# Editing a nanobody against a Velvet domain-containing protein

The target is a Velvet domain-containing protein from Mortierellaceae.

Target sequence: MTFESVGGRIIISQAGGVTSPDSRITVRLVDMSRPEAGGITVSRQVILTGPRGRPFPIEFKILFDSQVYNPEKKYALSARIEEMTGDERLQYISAYHHPLPMNGRTLYGINILVQTIC

Starting nanobody, numbered sequentially along the chain: QVQLVESGGGVVQAGGSLRLSCAASGSFFIMIEMAWYRQAPGNVRRLVAAISGLDGEPNYEDSVRGRFTISRDNAENTVSLQMNSLKPEDTAIYYCNVFAFIRSKGRAEDSWGQGTQVTVSS

Modelled complex:
């Protein structure tokens, strides 16, 4: 059993940004074979930003079991950031899918661009 | 499907301790992330603590950091939440969550426990 990883940074177009406080960041590794539901999530990482938020860039590292990887499938990454203050406040930072040439081995240096929903 | 069985809730006085436990069972799954959420009356369900099923790195909401400890037992497919120095504001229904890859479906899914009540009296 061997764990591999896909890693990199979550970035915004403007330097020096900070997430909202008390937010949840979710980065997903997605199998794009069935795109009708936005892909099939095969792994994820959740990161909490804390009371002052978290400055960009935000490093991520999704671990996956090599048995999850299928070389005949296409994979992508997405990220979203949701405020969790007040129990009803959901803010989304848009993410887009990045096609990945995966071979079942660790892959680093991936940038995921997110945008504020304002 | 991954089936979850929660235990350990109850009533305790402020300053007391409780330990929640959640056992996951099913065939042919790989646990990616295990977590505890809580929901107070009239509020949305909020993440309290999470732990990676793969490398064991924990993650806490700031209001519980230093008081709560999430842990896992991979051999027993269990996740636990040790809750110390409990406060009345910790009163909620606590839900176990497991995010697991289901090999027969070729996808990862969230599974949720039925919830266990924790009540902290002053």

All structures and outcomes here are predictions from a structural model, plausible but unverified by measurement.

## The loops along the target's strands

Is the Arg103Lys, Ala108Val variant predicted to bind more or less avidly than the starting design? Less avidly. In CDR3, Arg103 hydrogen-bonds to target Gln67, while Ala108 rests on target Val42 and pairs its backbone with Thr41. The variant has no reliable placement, so the cause is uncertain, though a branched valine may crowd that backbone pairing. The starting design remains the running best.

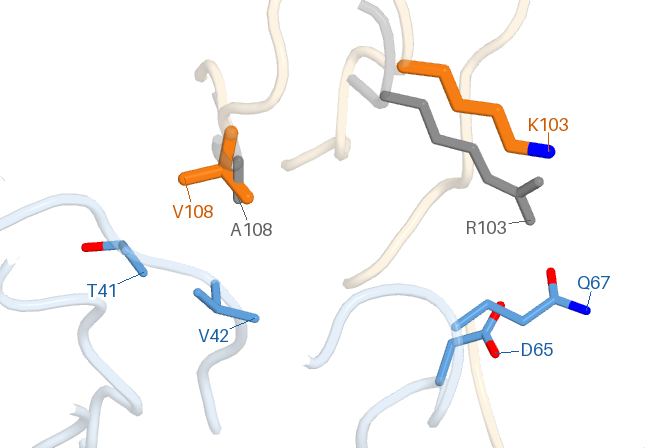
Ala108Val and Arg103Lys near target Thr41, Val42, Asp65 and Gln67, with old side chains gray, new ones orange and target residues blue. Here and below, any dashes link polar atoms that lie close in one sampled model; only those that persist from model to model count as bonds in the text.

Is the Ile32Glu, Leu54Ile variant expected to be a stronger binder? No, a weaker one. Ile32 in CDR1 lies against target Ser43, and Leu54 in CDR2 against Phe3, Leu63 and Phe64. The model cannot settle on a pose after these edits. Burying a charge at 32 or moving the side-chain branch at 54 could each spoil the fit, and neither edit is kept.

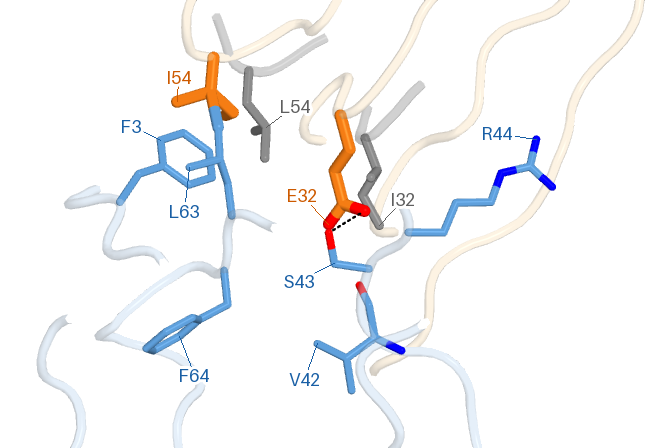
Leu54Ile and Ile32Glu near target Phe3, Ser43, Leu63 and Phe64.

Is the Phe28Ser, Leu54Phe variant predicted to be worse at binding than the running best? No, it is far better. Position 28 in CDR1 makes no lasting target contact with either side chain. Phe54 keeps the leucine's contacts with target Phe3, Leu63 and Phe64 and also reaches Met1 and Asp65. A broad ring covering this largely hydrophobic patch is the likely explanation, although the edits are not separated. Both enter the running best.

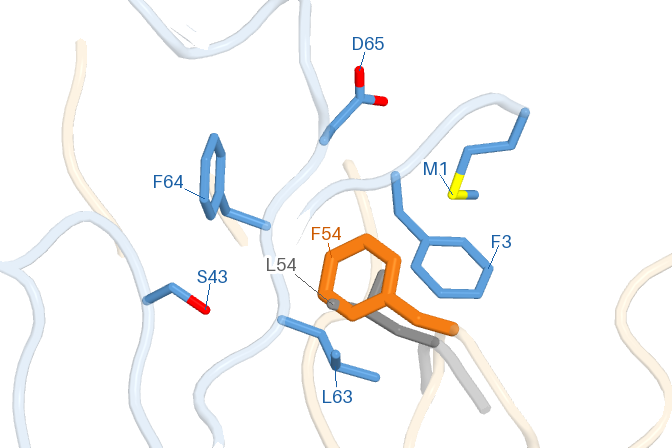
Leu54Phe near target Met1, Phe3, Leu63, Phe64 and Asp65.

Does the Phe54Leu, Phe101Trp variant retain, exceed or fall short of the running best's predicted binding? It falls far short, with no dependable pose. The first edit removes the ring from the target's Phe3 patch. The second enlarges a CDR3 ring that sits against target Val42 and Val68, where tryptophan may be too bulky. Both are dropped.

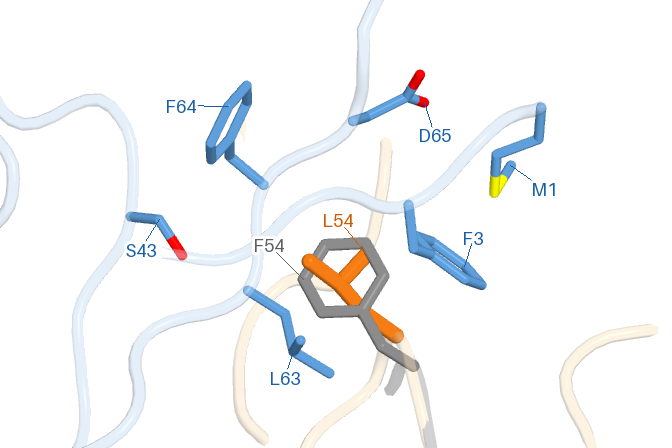
Phe54Leu near target Met1, Phe3, Leu63, Phe64 and Asp65.

## Around target Arg44 and Leu63

Should the Phe99Asp, Asp110Glu variant bind more or less avidly than the running best? Much less avidly, by prediction. In CDR3, Phe99 covers target Thr41, Ser43 and Arg44, and Asp110 forms a salt bridge with Arg44. More acid near an arginine sounds attractive, but the variant finds no stable placement. Aspartate probably cannot replace the ring's packing, and the longer glutamate may misalign the bridge. Neither is kept.

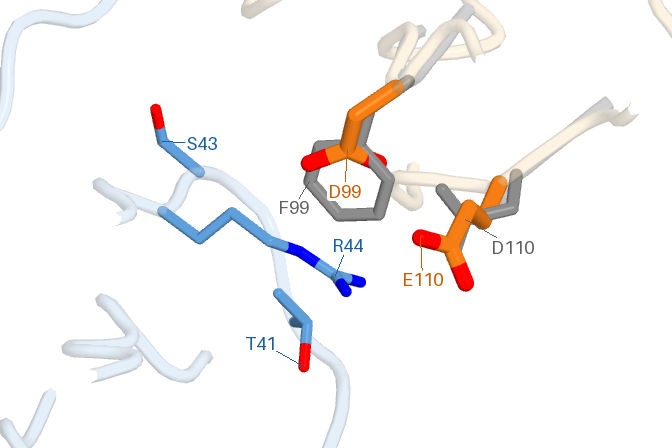
Phe99Asp and Asp110Glu near target Thr41, Ser43 and Arg44.

Does the model make the Asp55Phe, Gly106Ile variant a stronger binder? No, a far weaker one. Asp55 in CDR2 lies against target Phe3 and Leu63, and Gly106 in CDR3 only grazes Ile40 and Val42. Larger hydrophobic side chains might seem to suit these neighbors, yet the pose becomes uncertain. Crowding, or the loss of a glycine that lets the loop bend, could be responsible. The running best stands.

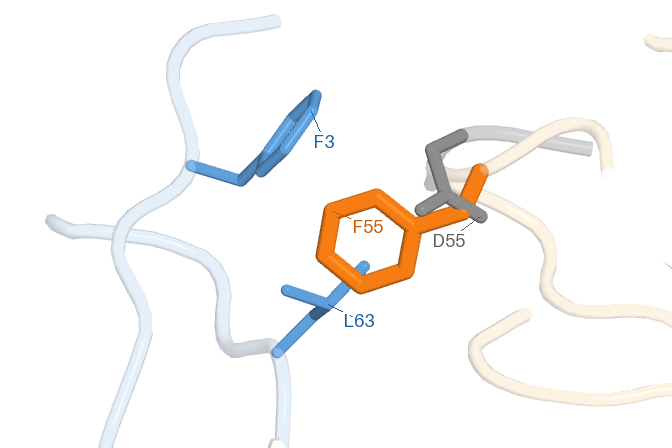
Asp55Phe near target Phe3 and Leu63, with the variant laid onto the earlier design's pose.

## Around target Asp65, Gln67 and Val68

Is the Pro58Thr, Arg103Ile variant expected to bind worse than the running best? No, it is better. Position 58 in CDR2 stays clear of the target. Arg103 by now only brushes target Asp65 and Gln67, and Ile103 brushes Gln67. Elsewhere, binder Ile30 gains contact with Gln67, while binder Glu33 loses its salt bridge to Arg44 and Phe99 leaves Thr41. These contacts do not readily explain the gain. Both edits are carried forward.

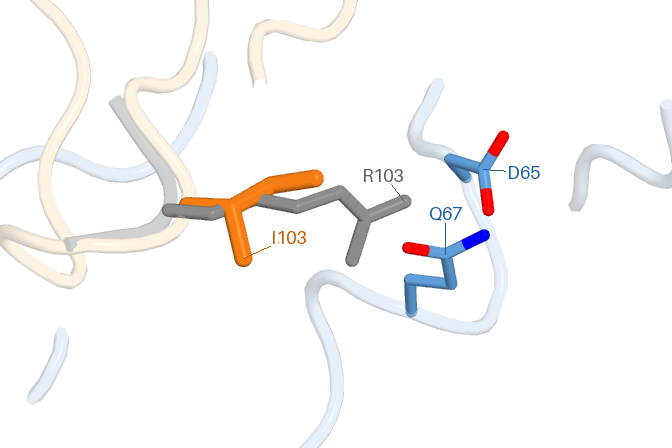
Arg103Ile near target Asp65 and Gln67.

Does the Ile30His, Phe54Val variant retain, exceed or fall short of the running best's modelled binding? It falls far short. Ile30 in CDR1 nestles against target Asp65 and Gln67, and Phe54 spans the neighboring hydrophobic patch. No trustworthy pose emerges to show which edit matters more. Histidine is more polar than isoleucine, and valine is probably too short to cover the patch. Both are discarded.

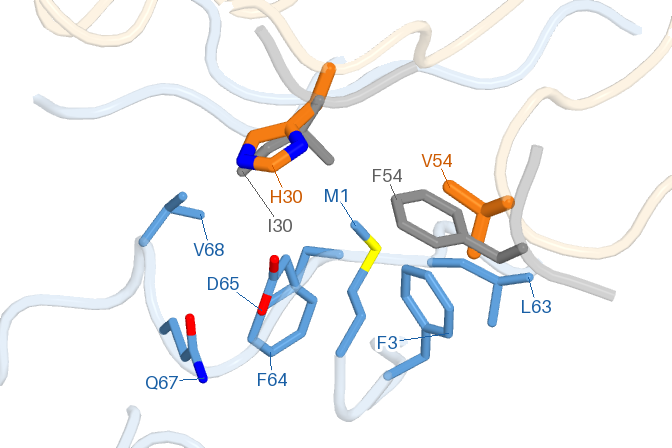
Phe54Val and Ile30His near target Phe3, Leu63, Phe64, Asp65 and Gln67.

Is the Gly53Ala, Phe101Tyr variant predicted to bind more or less avidly than the running best? More avidly. Ala53 in CDR2 makes a faint contact with target Met1 that the glycine lacks, and Tyr101 sits against Val42 and Val68 just as phenylalanine does. Alanine may steady the loop beside Phe54, but such small contact changes leave the reason open. Both edits join the running best.

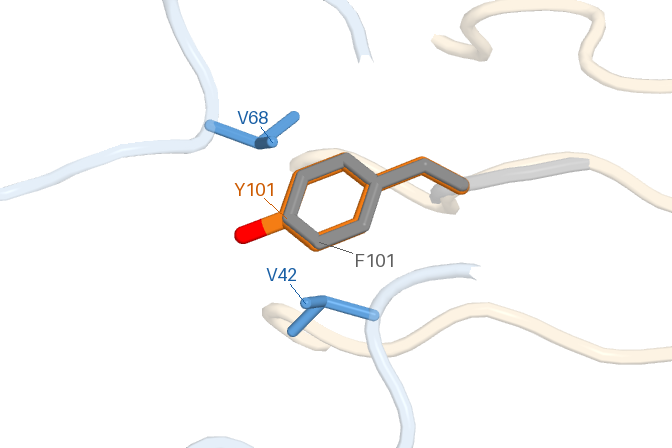
Phe101Tyr near target Val42 and Val68.

## CDR1 and CDR2 at the target surface

Is the Ile32Ser, Ala53Gly variant a stronger binder in the model? No, it is far weaker. Ser32 trades isoleucine's packing on target Ser43 for a hydrogen bond, and Gly53 still skims Met1. Binder Glu33 regains its salt bridge to Arg44, while binder Asp62 loses contact with Pro51. The new polar bonds apparently do not repay the lost packing or a looser CDR2. The running best is unchanged.

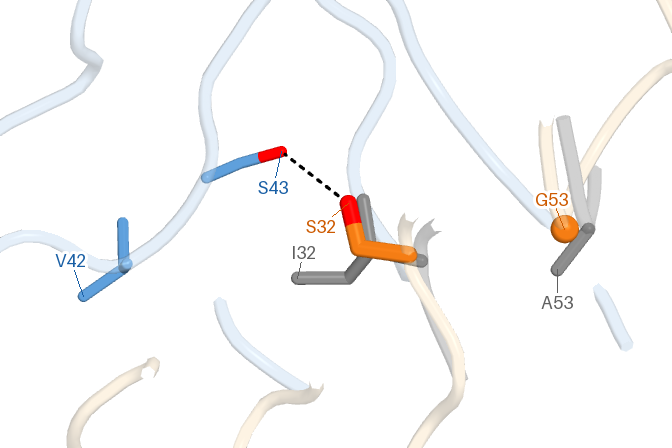
Ile32Ser and Ala53Gly, with target Val42 and Ser43.

Is the Phe54Tyr, Tyr101Gln variant predicted to be worse at binding than the running best? Yes, far worse, and its position on the target is unresolved. Tyrosine brings a hydroxyl to the hydrophobic patch around target Phe3, while glutamine takes away the ring against Val42 and Val68. Either could be costly on a nonpolar surface, and both are dropped.

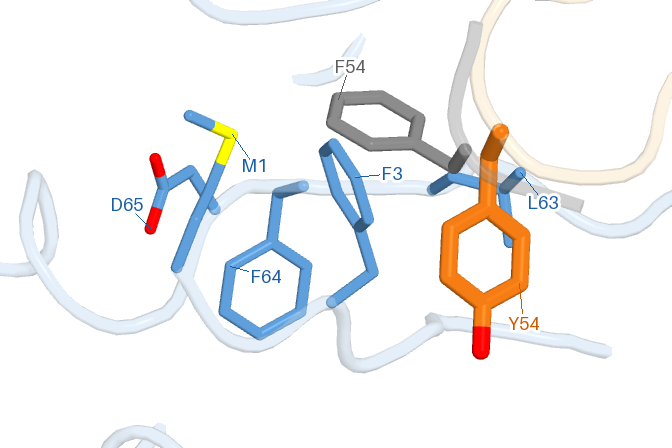
Phe54Tyr near target Met1, Phe3, Leu63, Phe64 and Asp65.

Does the Ile30Asn, Arg107Val variant retain, exceed or fall short of the running best's computed binding? It falls short. Asn30 hydrogen-bonds to target Asp65 but gives up packing on Asp65 and Gln67, and binder Ile32 comes away from Ser43. In CDR3, Val107 settles on target Ile40, which arginine only grazes. As in the Ile32Ser step, a hydrogen bond seems a poor exchange for CDR1 packing. Neither edit stays.

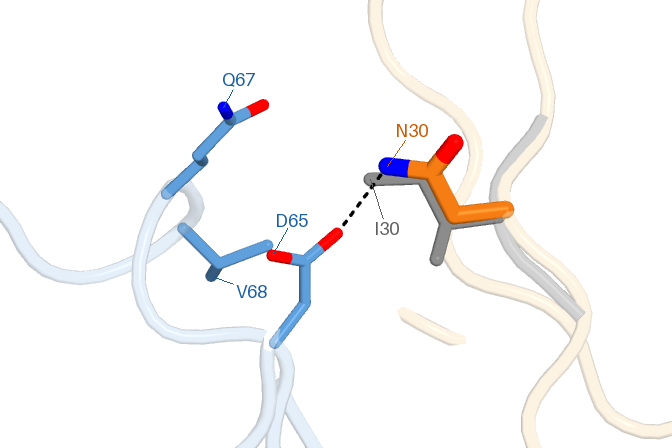
Ile30Asn near target Asp65, Gln67 and Val68.

## Positions 52, 54 and 101

Would the Phe54Ile, Tyr101Phe variant be expected to bind more or less avidly than the running best? Less avidly. Ile54 holds target Phe3, Leu63 and Phe64 but no longer reaches Met1 or Asp65, whereas Phe101 keeps the contacts with Val42 and Val68. The reduced coverage at 54 is the likelier cause. The running best stands.

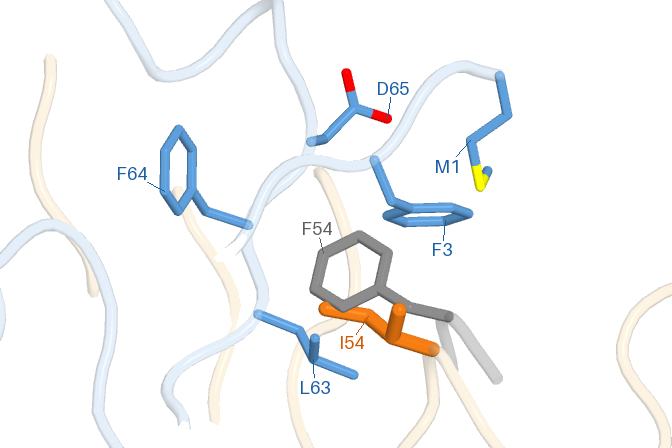
Phe54Ile near target Met1, Phe3, Leu63, Phe64 and Asp65.

Is the Ser52Asn, Tyr101Phe variant predicted to be a stronger binder? No, it binds about as well, and is not adopted. Serine and asparagine at 52 in CDR2 both lightly touch target Leu63, and either ring at 101 meets Val42 and Val68. The tyrosine hydroxyl therefore seems dispensable, which points to Phe54Ile in the previous step and hints that Ala53 contributes to the earlier gain.

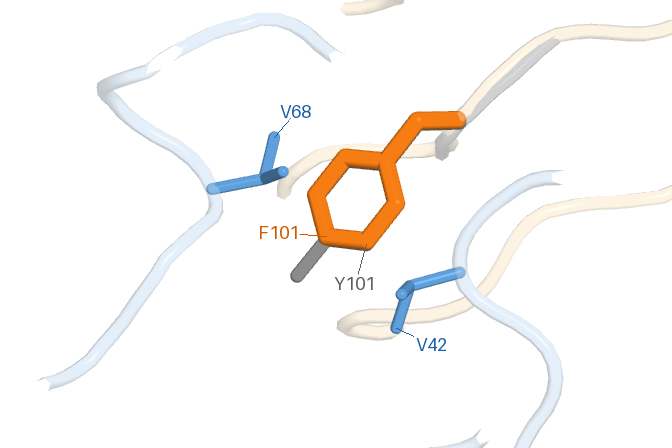
Tyr101Phe near target Val42 and Val68.

## Along CDR3

Is the Phe99Met, Ala108Gly variant worse at binding than the running best in the model? Yes, far worse. Met99 keeps target Arg44 but exchanges Ser43 for Thr41. Gly108 preserves the backbone hydrogen bond with Thr41 and loses the contact with Val42. Binder Glu33 gains a salt bridge to Arg44, along with packing and a backbone hydrogen bond at Val46. These apparently cannot replace a flat ring and a well-placed methyl group, and both edits are dropped.

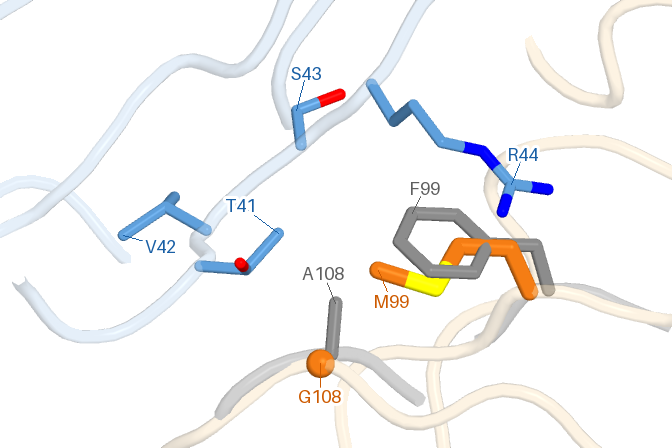
Phe99Met and Ala108Gly near target Thr41, Val42, Ser43 and Arg44.

Does the Ile103Pro, Lys105Arg variant retain, exceed or fall short of the running best's predicted binding? It roughly retains it. Neither CDR3 position holds a persistent target contact before or after the edits, which probably explains why even proline is tolerated. The running best keeps Ile103 and Lys105.

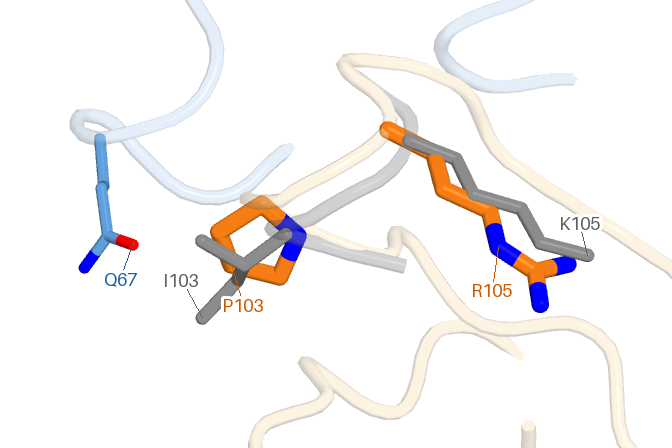
Ile103Pro and Lys105Arg, with target Gln67.

## CDR2 and the base of CDR3

Is the Phe54Leu, Asn97Tyr variant computed to bind more or less avidly than the running best? Much less avidly. Leu54 keeps most of the patch but loses target Asp65. Tyr97 hydrogen-bonds to target Arg44, which asparagine scarcely reaches, and the salt bridge to Arg44 passes from binder Asp110 to Glu33. Framework Arg46 also leaves target Met84. Thinner packing and the rearrangement around Arg44 may both contribute. Neither edit is kept.

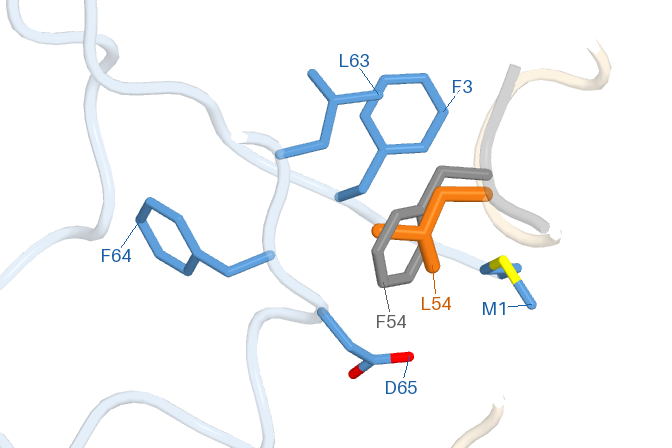
Phe54Leu near target Met1, Phe3, Leu63, Phe64 and Asp65.

Is the Ser52Asp, Tyr101Phe variant expected to be a stronger binder? No, it is weaker, and is set aside. Asp52 just brushes target Leu63, and Phe101 still meets Val42 and Val68. The same design with Asn52 holds level, so the difference lies with aspartate. The contacts do not show why, but its charge may be unwelcome beside the target's leucine and the binder's own Asp55.

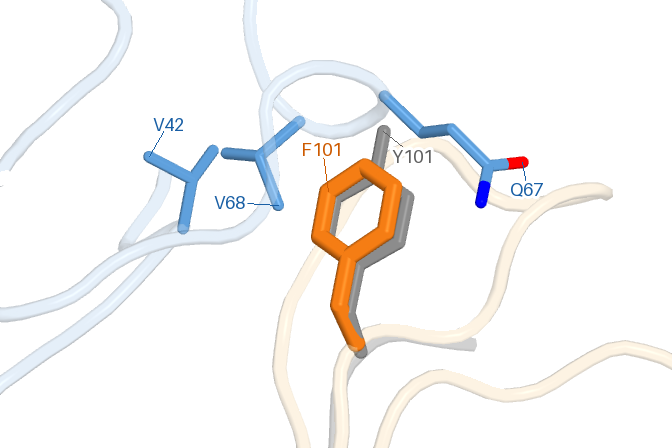
Tyr101Phe near target Val42, Gln67 and Val68.

Is the Asn59Glu, Phe99Ile variant predicted to be worse at binding than the running best? Yes, far worse. Asn59 in CDR2 only skims target Val46 and Leu48, whereas Glu59 presses against Ile47 and Leu48 and hydrogen-bonds to the Leu48 backbone. Binder Glu33 bridges to Arg44, and Ala108 gains packing on Thr41. Ile99, however, keeps Arg44 and loses Ser43. Losing the ring plausibly outweighs the additions, and both edits are discarded.

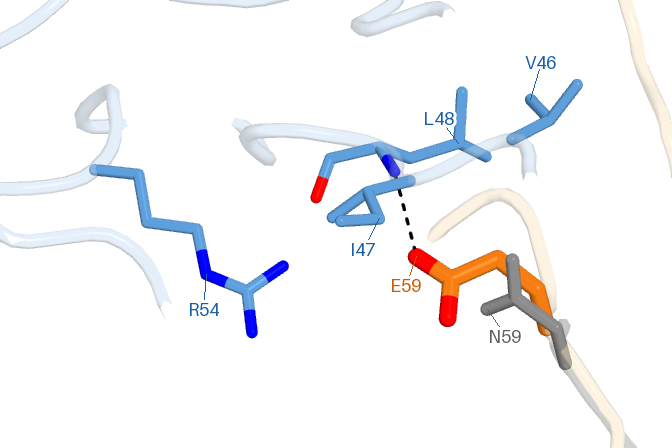
Asn59Glu near target Val46, Ile47, Leu48 and Arg54.

## What this target wants from a binder

The best design overall carries Phe28Ser, Gly53Ala, Leu54Phe, Pro58Thr, Phe101Tyr and Arg103Ile. It is predicted to bind far better than the starting design, with a confidently modelled interface.

Final sequence: QVQLVESGGGVVQAGGSLRLSCAASGSSFIMIEMAWYRQAPGNVRRLVAAISAFDGETNYEDSVRGRFTISRDNAENTVSLQMNSLKPEDTAIYYCNVFAYIISKGRAEDSWGQGTQVTVSS

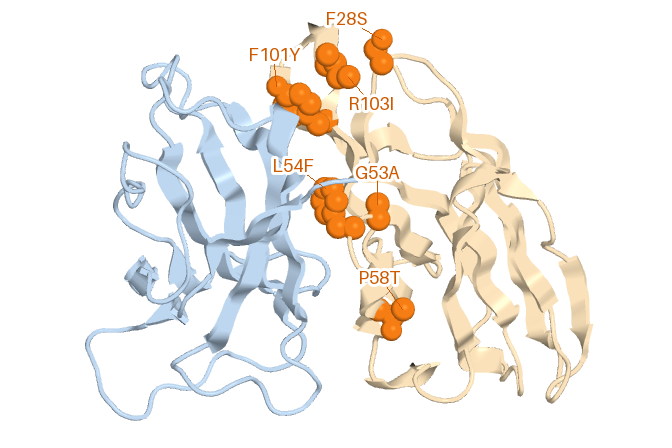
The whole final complex, with the target pale blue, the binder pale orange and side chains that differ from the start as orange spheres.

The predictions favor well-fitted packing over added polar bonds, though paired edits make most single-position preferences inferences. They favor phenylalanine at binder position 54, across target Met1, Phe3 and Leu63 to Asp65, and at 99, over Ser43 and Arg44. Position 101 suits tyrosine or phenylalanine against Val42 and Val68. Isoleucines at 30 and 32 cover Asp65, Gln67 and Ser43.

The favored design also keeps a small alanine at 108, pairing with the Thr41 backbone and touching Val42, an aspartate at 110 bridging to Arg44, and an alanine at 53. Binder Asp55 meets target Leu63, while framework Val44, Arg46, Leu47 and Asp62 rest on Gly86 and Glu88, Met84, Leu48 and Pro51, respectively. Positions 103 and 105 appear tolerant.

The predictions argue against replacing the rings at 54 or 99, polar side chains at 30 or 32, tryptophan or glutamine at 101, aspartate at 52, and added bulk at 55, 106 or 108. A new hydrogen bond or salt bridge does not appear to compensate when it comes with the loss of this packing.